# Tuning a nanobody against an XRE family regulator

The target is an XRE family transcriptional regulator from Micromonospora, possibly just one domain of it. The binder is a 114-residue nanobody, and residues are numbered sequentially along each chain, not by an antibody scheme. Every structure and binding effect here is computed, and none is measured.

Target: MPDQTVAGMALANLIEERRRQLSNPSYRAIAESGGLKSHMTVYNLATKPLKAMPEAGTLEGLARGLDLDLAIVTRAAQSACGYHVWERPLPDNPTKQMIIANIEDLEPHELDAVATVVQAYLRSRK

Starting design: QVQLVETGGGLVQPGGSLRLSCTASGFTLGDYSTTWYRQAPGKQRELVAVIIRNSDGTNYTDSVRGRFTISRDNTKNMVYLQMNSLKPEDTAVYYCNVPRPNSWGQGTQVTVSS

Structure prediction before any mutation:
Amino acid sequence: MPDQTVAGMALANLIEERRRQLSNPSYRAIAESGGLKSHMTVYNLATKPLKAMPEAGTLEGLARGLDLDLAIVTRAAQSACGYHVWERPLPDNPTKQMIIANIEDLEPHELDAVATVVQAYLRSRK
Amino acid sequence: QVQLVETGGGLVQPGGSLRLSCTASGFTLGDYSTTWYRQAPGKQRELVAVIIRNSDGTNYTDSVRGRFTISRDNTKNMVYLQMNSLKPEDTAVYYCNVPRPNSWGQGTQVTVSS
């Protein structure tokens, strides 16, 4: 239970939960199965807070050694580093994408002006 | 004068990785949301990833979600795009952009080919 609230532990928690599901393979076995050069890499990721995104080869090897999708491992590493990945994907429309990105940089009075224009367009539709 | 410079592109085999960097002069990147776009030959420029100003909120287009990671280092005035498990479909010129002052760099070529 203590690991649930410790910052930086999301990847370590994923590793340990997956090890339990796989009947507790050793860190060496995971490293070998994943093609990682050192079991110490797996041990450190499983036992210590993560401070920065691991190198690509490390994430890929960990996914192979734990038989997990890379996306699951990557997301846990991102969360451990404090990054919030929004669940809703970016819209396909490039203009909408640019508006969404730019809105975050607007001041409140600029947002009011944009809202007014949007409302005017919506009102003018049949 | 404000400038953005993208670096880190190159030729890589499928399944490989690259880390792109976006550096800025004349302003502080962390004060703005930063986006990575890409444009393949004959296609429209598409947004790849965004990191929101003053937070660590991030988002990605579906085709790169779970493979790419956008990040920021305010001490170096840099934004990065870590690109893992690259596919031929990721071949493009990659650009970083900030909406204010709406600045773009020259781009960096990423080519994923066997």

The starting design sits side-on, using its framework as well as its CDR loops. In CDR2, D56 and T58 form backbone hydrogen bonds with the target loop carrying H84 and W86. The binder's S33, R53 and P99 gather around D105, on an acidic target helix, while framework residues reach the target's T74, Q78, P89 and L90.

## Round 1: positions 57 and 99

We score G to D at position 57 with P to E at position 99. The predicted verdict is a large loss.

In CDR2, G57 only grazes the target's H84 and W86, while P99 in CDR3 rests against the target's N102 and D105. Both mutations add negative charge facing an acidic target, but the variant has no reliable pose to show whether that matters.

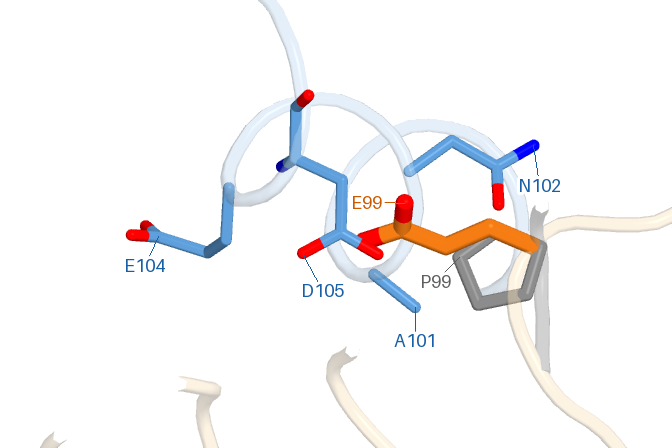
P to E at position 99, overlaid on the earlier pose, with the old side chain gray, the new one orange and the target's A101, N102, E104 and D105 blue. In every panel, a dashed line is a polar contact in that particular model; the text goes by what most predictions agree on, which may be fewer bonds.

## Round 2: positions 56 and 99

If we change D to L at position 56 and P to E at position 99, binding is likely to be much poorer.

D56 lies against the target's Y83, a plausible partner for leucine, yet the variant finds no dependable placement. Both rounds so far include E99, but neither tests it alone.

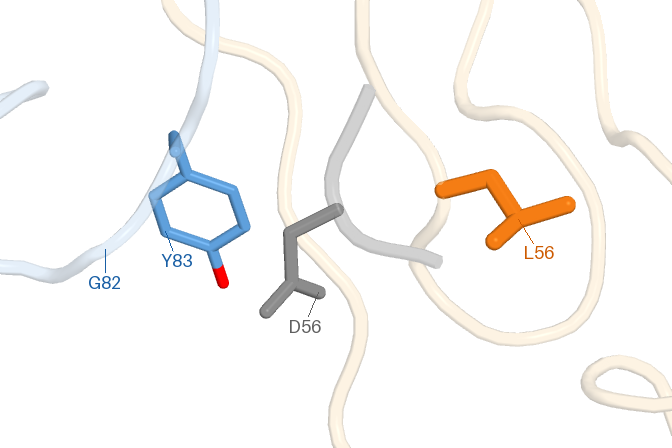
D to L at position 56, overlaid on the earlier pose near the target's G82 and Y83.

## Round 3: positions 33 and 53

With S to Y at position 33 and R to S at position 53, the binder is predicted to fall far short of the starting design.

S33 in CDR1 hydrogen-bonds to the target's D105, and R53 in CDR2 forms a salt bridge with it. Tyrosine may crowd this spot, and serine cannot supply arginine's charge. The binding mode becomes uncertain.

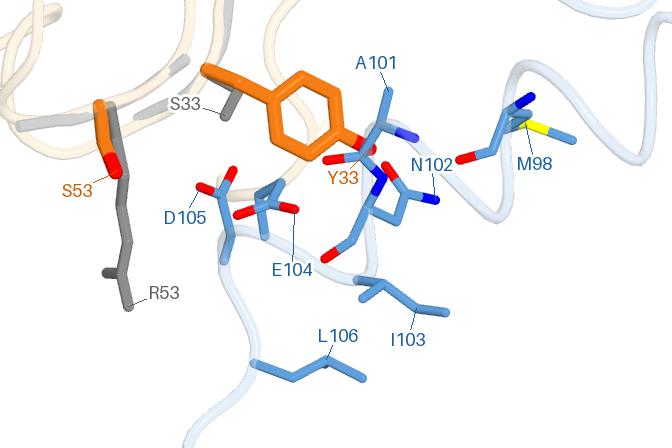
Y33 and S53 replacing serine and arginine, overlaid near the target's E104 and D105.

## Round 4: positions 35 and 99

Following T to V at position 35 and P to I at position 99, the binder is expected to bind far more weakly.

T35 in CDR1 just brushes the target's A101, and valine is similar in size. Replacing P99 could loosen CDR3 beside the target's N102 and D105, but without a trustworthy pose the cause stays open.

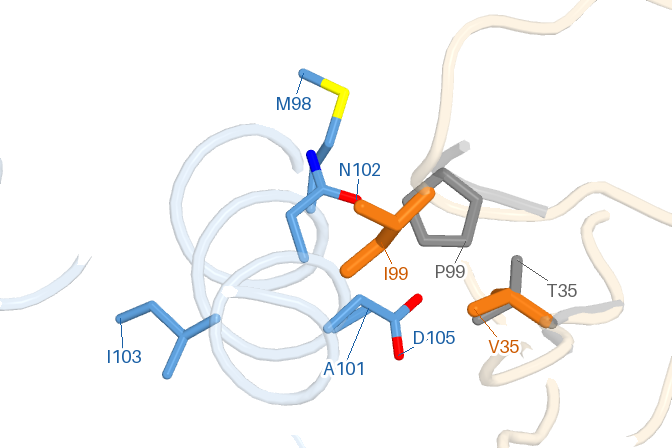
V35 and I99 replacing threonine and proline, overlaid near the target's A101, N102 and D105.

## Round 5: positions 33 and 53

Next come S to R at position 33 and R to M at position 53. The computed verdict is a heavy loss.

In effect, the positive charge moves from one partner of the target's D105 to the other. No convincing complex results, suggesting that the placement of hydrogen-bonding groups matters beyond net charge.

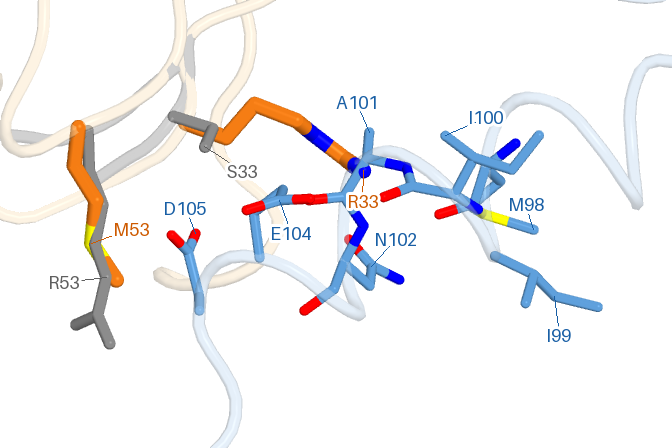
R33 and M53 replacing serine and arginine, overlaid near the target's A101, E104 and D105.

## Round 6: positions 56 and 57

If we change D to L at position 56 and G to D at position 57, binding is likely to be much better.

L56 keeps the backbone hydrogen bond to the target's H84, and its packing extends from Y83 to G82. Where glycine made only glancing contact, D57 hydrogen-bonds to the target's H84 and leans on W86. The aspartate effectively shifts one place, plausibly putting a nonpolar side chain by the tyrosine and a polar one by the histidine.

Neither mutation is tested alone, so they share the credit. Both carry forward into the best design so far.

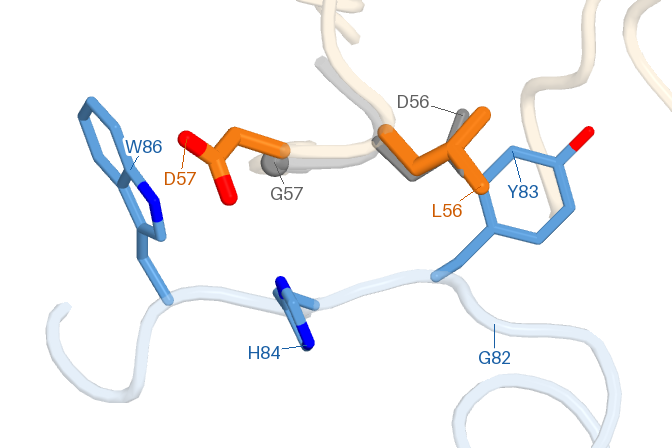
L56 and D57 replacing aspartate and glycine beside the target's G82, Y83, H84 and W86.

## Round 7: positions 33 and 52

With S to T at position 33 and I to L at position 52, the binder is predicted to trail the best design so far by a wide margin.

S33 bonds to the target's D105, and I52 in CDR2 packs against the target's W86 and E104. Both mutations are conservative, yet the pose becomes unreliable, perhaps because exact shape matters here.

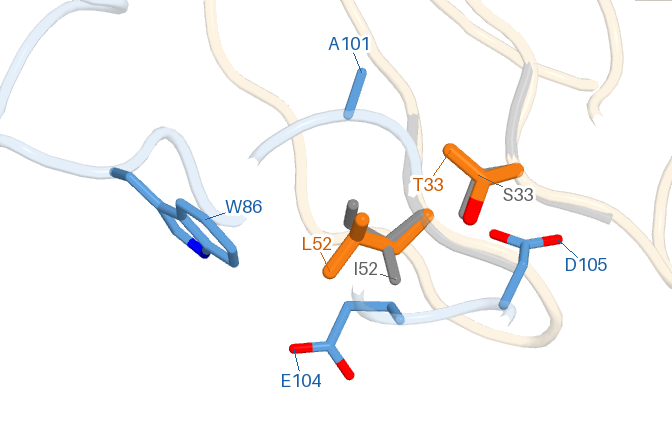
T33 and L52 replacing serine and isoleucine, overlaid near the target's W86, E104 and D105.

## Round 8: positions 56 and 57

Following L to D at position 56 and D to V at position 57, modelled binding is far weaker.

Charge returns beside the target's Y83, and valine's side chain cannot hydrogen-bond to the target's H84 as D57 does. No pose is dependable. Since the starting design also has D56, that reversal alone seems an incomplete explanation.

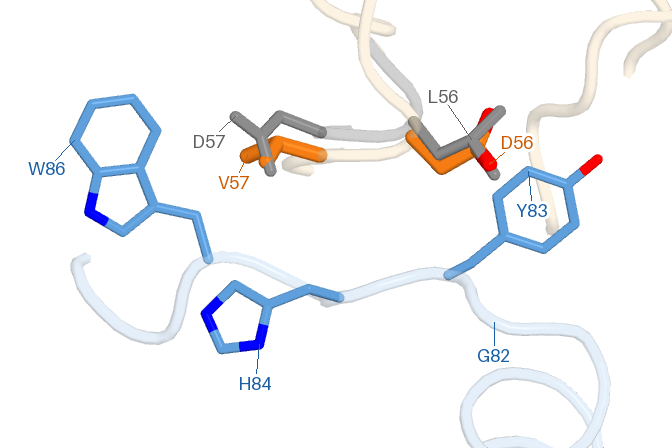
D56 and V57 replacing leucine and aspartate beside the target's Y83, H84 and W86.

## Round 9: positions 35 and 56

We score T to F at position 35 with L to S at position 56. The prediction is a large loss.

Phenylalanine may be too bulky where T35 skims the target's A101, and serine offers less surface than leucine to the target's G82 and Y83. With the placement uncertain, either could be responsible.

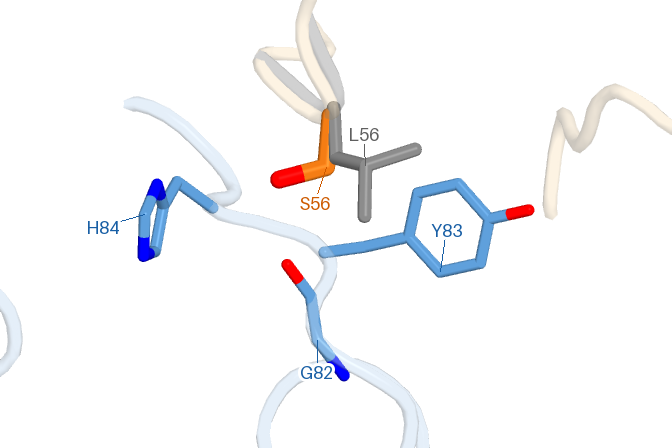
L to S at position 56, overlaid near the target's G82, Y83 and H84.

## Round 10: positions 32 and 58

If we change Y to N at position 32 and T to F at position 58, binding is likely to be much poorer.

Y32 in CDR1 hardly meets the target's D105. T58 pairs its backbone with the target's H84 and W86, and its hydroxyl bonds to the H84 backbone. Phenylalanine lacks that hydroxyl, which may help explain why no reliable complex emerges.

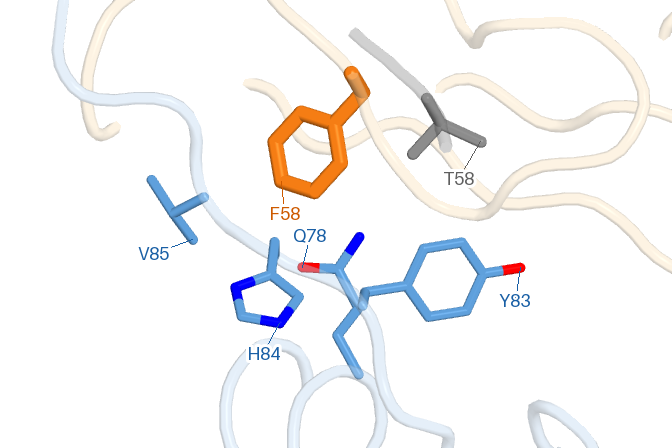
T to F at position 58 beside the target's Y83, H84 and V85.

## Round 11: positions 52 and 57

With I to R at position 52 and D to E at position 57, the binder is predicted to underperform the best design so far badly.

Arginine might reach the target's E104, but it replaces isoleucine's compact packing against W86. Glutamate keeps the charge of D57 yet may overshoot the target's H84. No firm pose is available to check either idea.

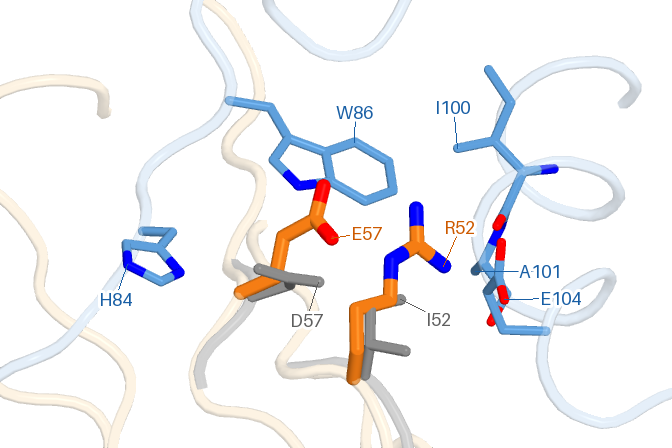
R52 and E57 replacing isoleucine and aspartate, overlaid near the target's H84, W86 and E104.

## Round 12: positions 32 and 53

Following Y to G at position 32 and R to V at position 53, expected binding is far weaker.

R53 hydrogen-bonds to the backbone of the target's E104 and lies against D105, a reach valine cannot match. Glycine may also loosen CDR1, even though Y32 has little target contact. The variant has no clear binding mode.

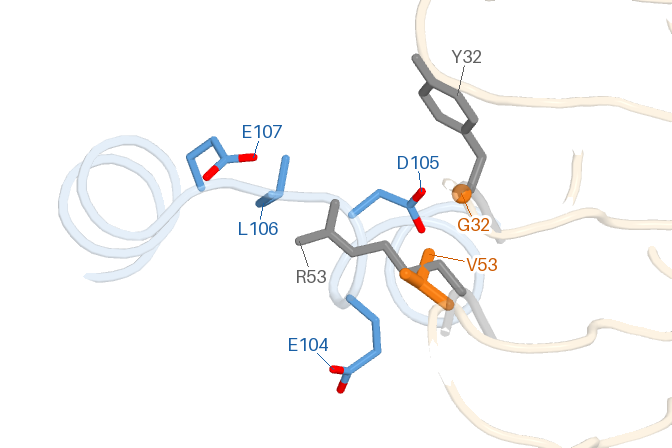
G32 and V53 replacing tyrosine and arginine, overlaid near the target's E104, D105 and E107.

## Round 13: positions 33 and 56

We test S to N at position 33 with L to F at position 56. The computed verdict is a steep loss.

Asparagine could still bond to the target's D105, and phenylalanine could cover the target's Y83. Both are larger than the residues they replace, however, and crowding might account for the uncertain pose.

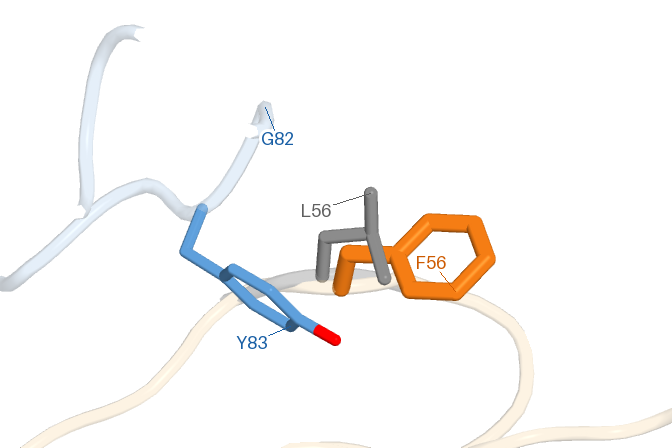
L to F at position 56, overlaid near the target's G82 and Y83.

## Round 14: positions 33 and 50

If we change S to V at position 33 and V to W at position 50, binding is likely to be far poorer.

Valine removes the hydroxyl that bonds to the target's D105. Tryptophan adds considerable bulk in CDR2, where V50 sits against the target's L90. Either could prevent the variant from docking convincingly.

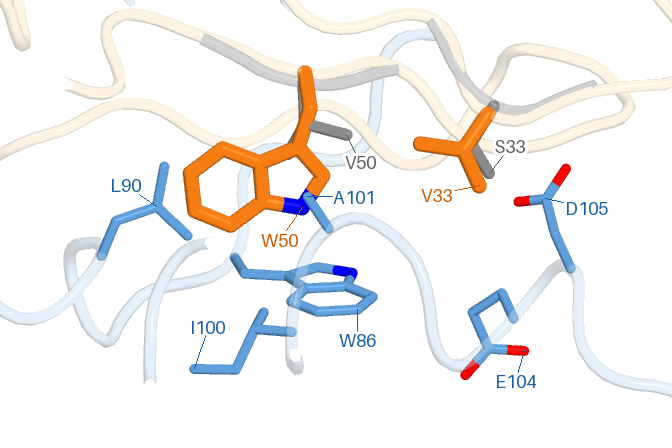
V33 and W50 replacing serine and valine, overlaid near the target's W86, L90 and D105.

## Round 15: positions 33 and 56

With S to D at position 33 and L to V at position 56, the binder is predicted to lag far behind the best design so far.

Aspartate replaces a hydrogen-bond donor with a charge likely to repel the target's D105. Valine, shorter than leucine, may cover less of the target's G82 and Y83. The placement is too uncertain to trace new contacts.

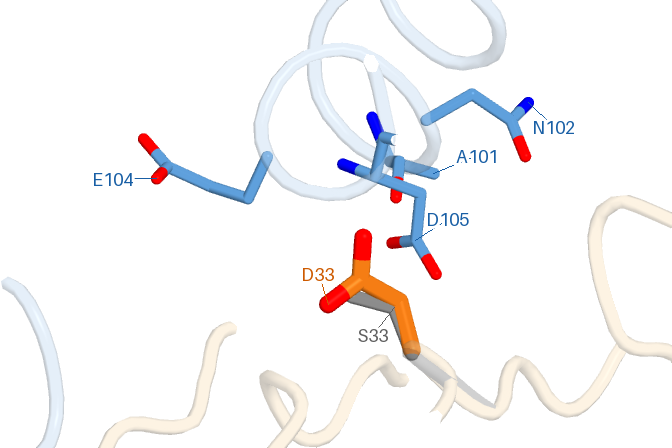
S to D at position 33, overlaid near the target's E104 and D105.

## Round 16: positions 53 and 59

Following R to A at position 53 and N to D at position 59, modelled binding is much weaker.

Alanine cannot reach the target's E104 backbone as arginine does. N59 in CDR2 nestles against the target's W86, P89 and L90 and hydrogen-bonds to the R88 backbone. Aspartate keeps the shape but loses the amide donor, a possible reason no credible pose appears.

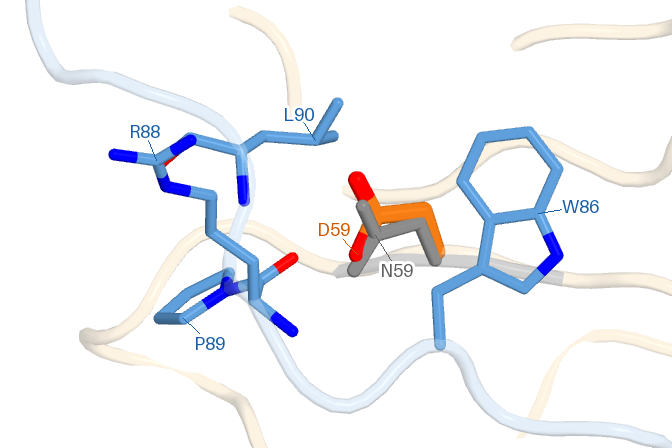
N to D at position 59, overlaid near the target's W86, R88, P89 and L90.

## Round 17: positions 32 and 56

We score Y to R at position 32 with L to I at position 56. The predicted verdict is a large loss.

Arginine near the target's D105 seems reasonable, and isoleucine keeps a nonpolar group by the target's G82 and Y83. Even so, the pose is unreliable, and the earlier contacts do not explain why.

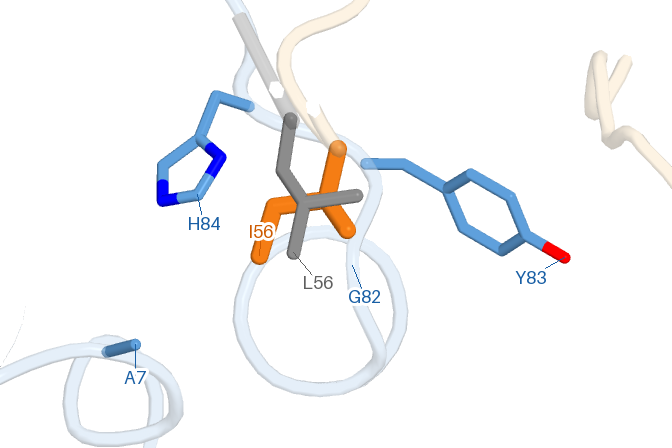
L to I at position 56 beside the target's G82, Y83 and H84.

## Round 18: positions 58 and 99

If we change T to F at position 58 and P to T at position 99, binding is likely to be much poorer.

P99 now touches only the target's D105, while T58 again loses the hydroxyl that bonds to the target's H84 backbone. Neither F58 variant docks reliably, which casts suspicion on that mutation without isolating it.

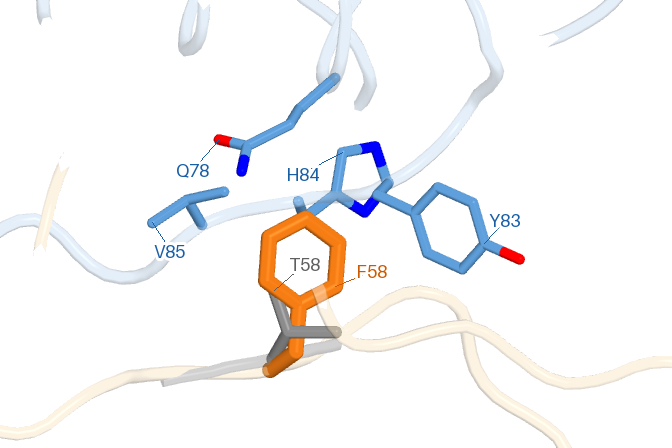
T to F at position 58, overlaid near the target's Y83, H84 and V85.

## Round 19: positions 99 and 101

With P to E at position 99 and P to F at position 101, the binder is predicted to outperform the best design so far, and both mutations are kept.

Position 99 trades packing against the target's D105 for packing against N102. Neither proline nor phenylalanine at position 101 holds a steady target contact. Removing two prolines may reshape CDR3, but the contacts alone do not explain the gain.

E99 also appears in the large predicted losses of rounds 1 and 2. Here it accompanies L56, D57 and F101 together, so its effect may depend on context.

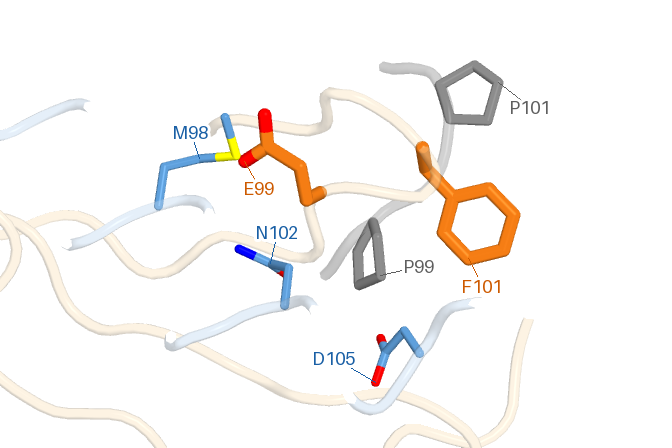
E99 and F101 replacing two prolines near the target's M98, N102 and D105.

## The resulting design

The best design overall comes from round 19 and carries L56, D57, E99 and F101. It is predicted to bind far better than the start, with a confidently modelled interface.

Final design: QVQLVETGGGLVQPGGSLRLSCTASGFTLGDYSTTWYRQAPGKQRELVAVIIRNSLDTNYTDSVRGRFTISRDNTKNMVYLQMNSLKPEDTAVYYCNVERFNSWGQGTQVTVSS

In this complex, the binder's R53 forms a salt bridge with the target's E107. The binder's D57 still packs against the target's W86, though its hydrogen bond to H84 no longer appears.

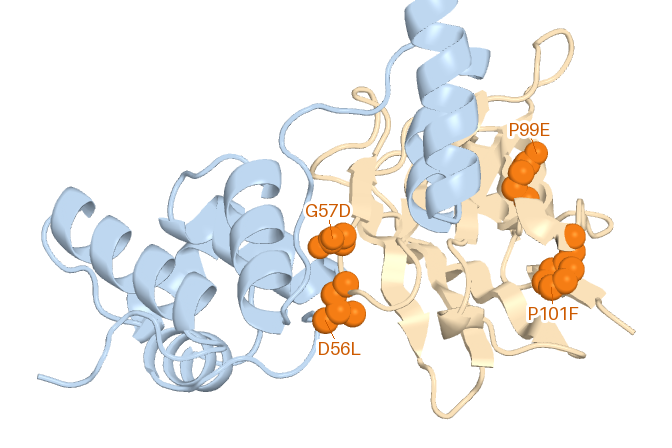
The whole final complex, with the target pale blue, the binder pale orange and side chains that differ from the start as orange spheres.

## What this target wants from a binder

Along the target loop from G82 to L90, the predictions favor a CDR2 that pairs backbone to backbone. They favor leucine at 56 against Y83 together with aspartate at 57 against W86. They also favor keeping the compact, nonpolar V50 and I52, and the hydrogen-bonding T58 and N59.

At the target's acidic stretch from E104 to E107, the predictions favor a small hydroxyl at 33 and arginine at 53. In CDR3, they favor E99 beside the target's N102 when combined with F101 and the new CDR2 pair. Framework residues, including L47, Y60, R65 and T69, also carry the interface, though no round varies them.

The predictions argue against added bulk at 33, 35, 50 or 58, against stripping hydrogen-bond donors from 33, 53, 58 or 59, and against assuming that similar side chains are interchangeable at 52, 56 or 57. Because every mutation comes paired with another, these preferences are inferences from combinations.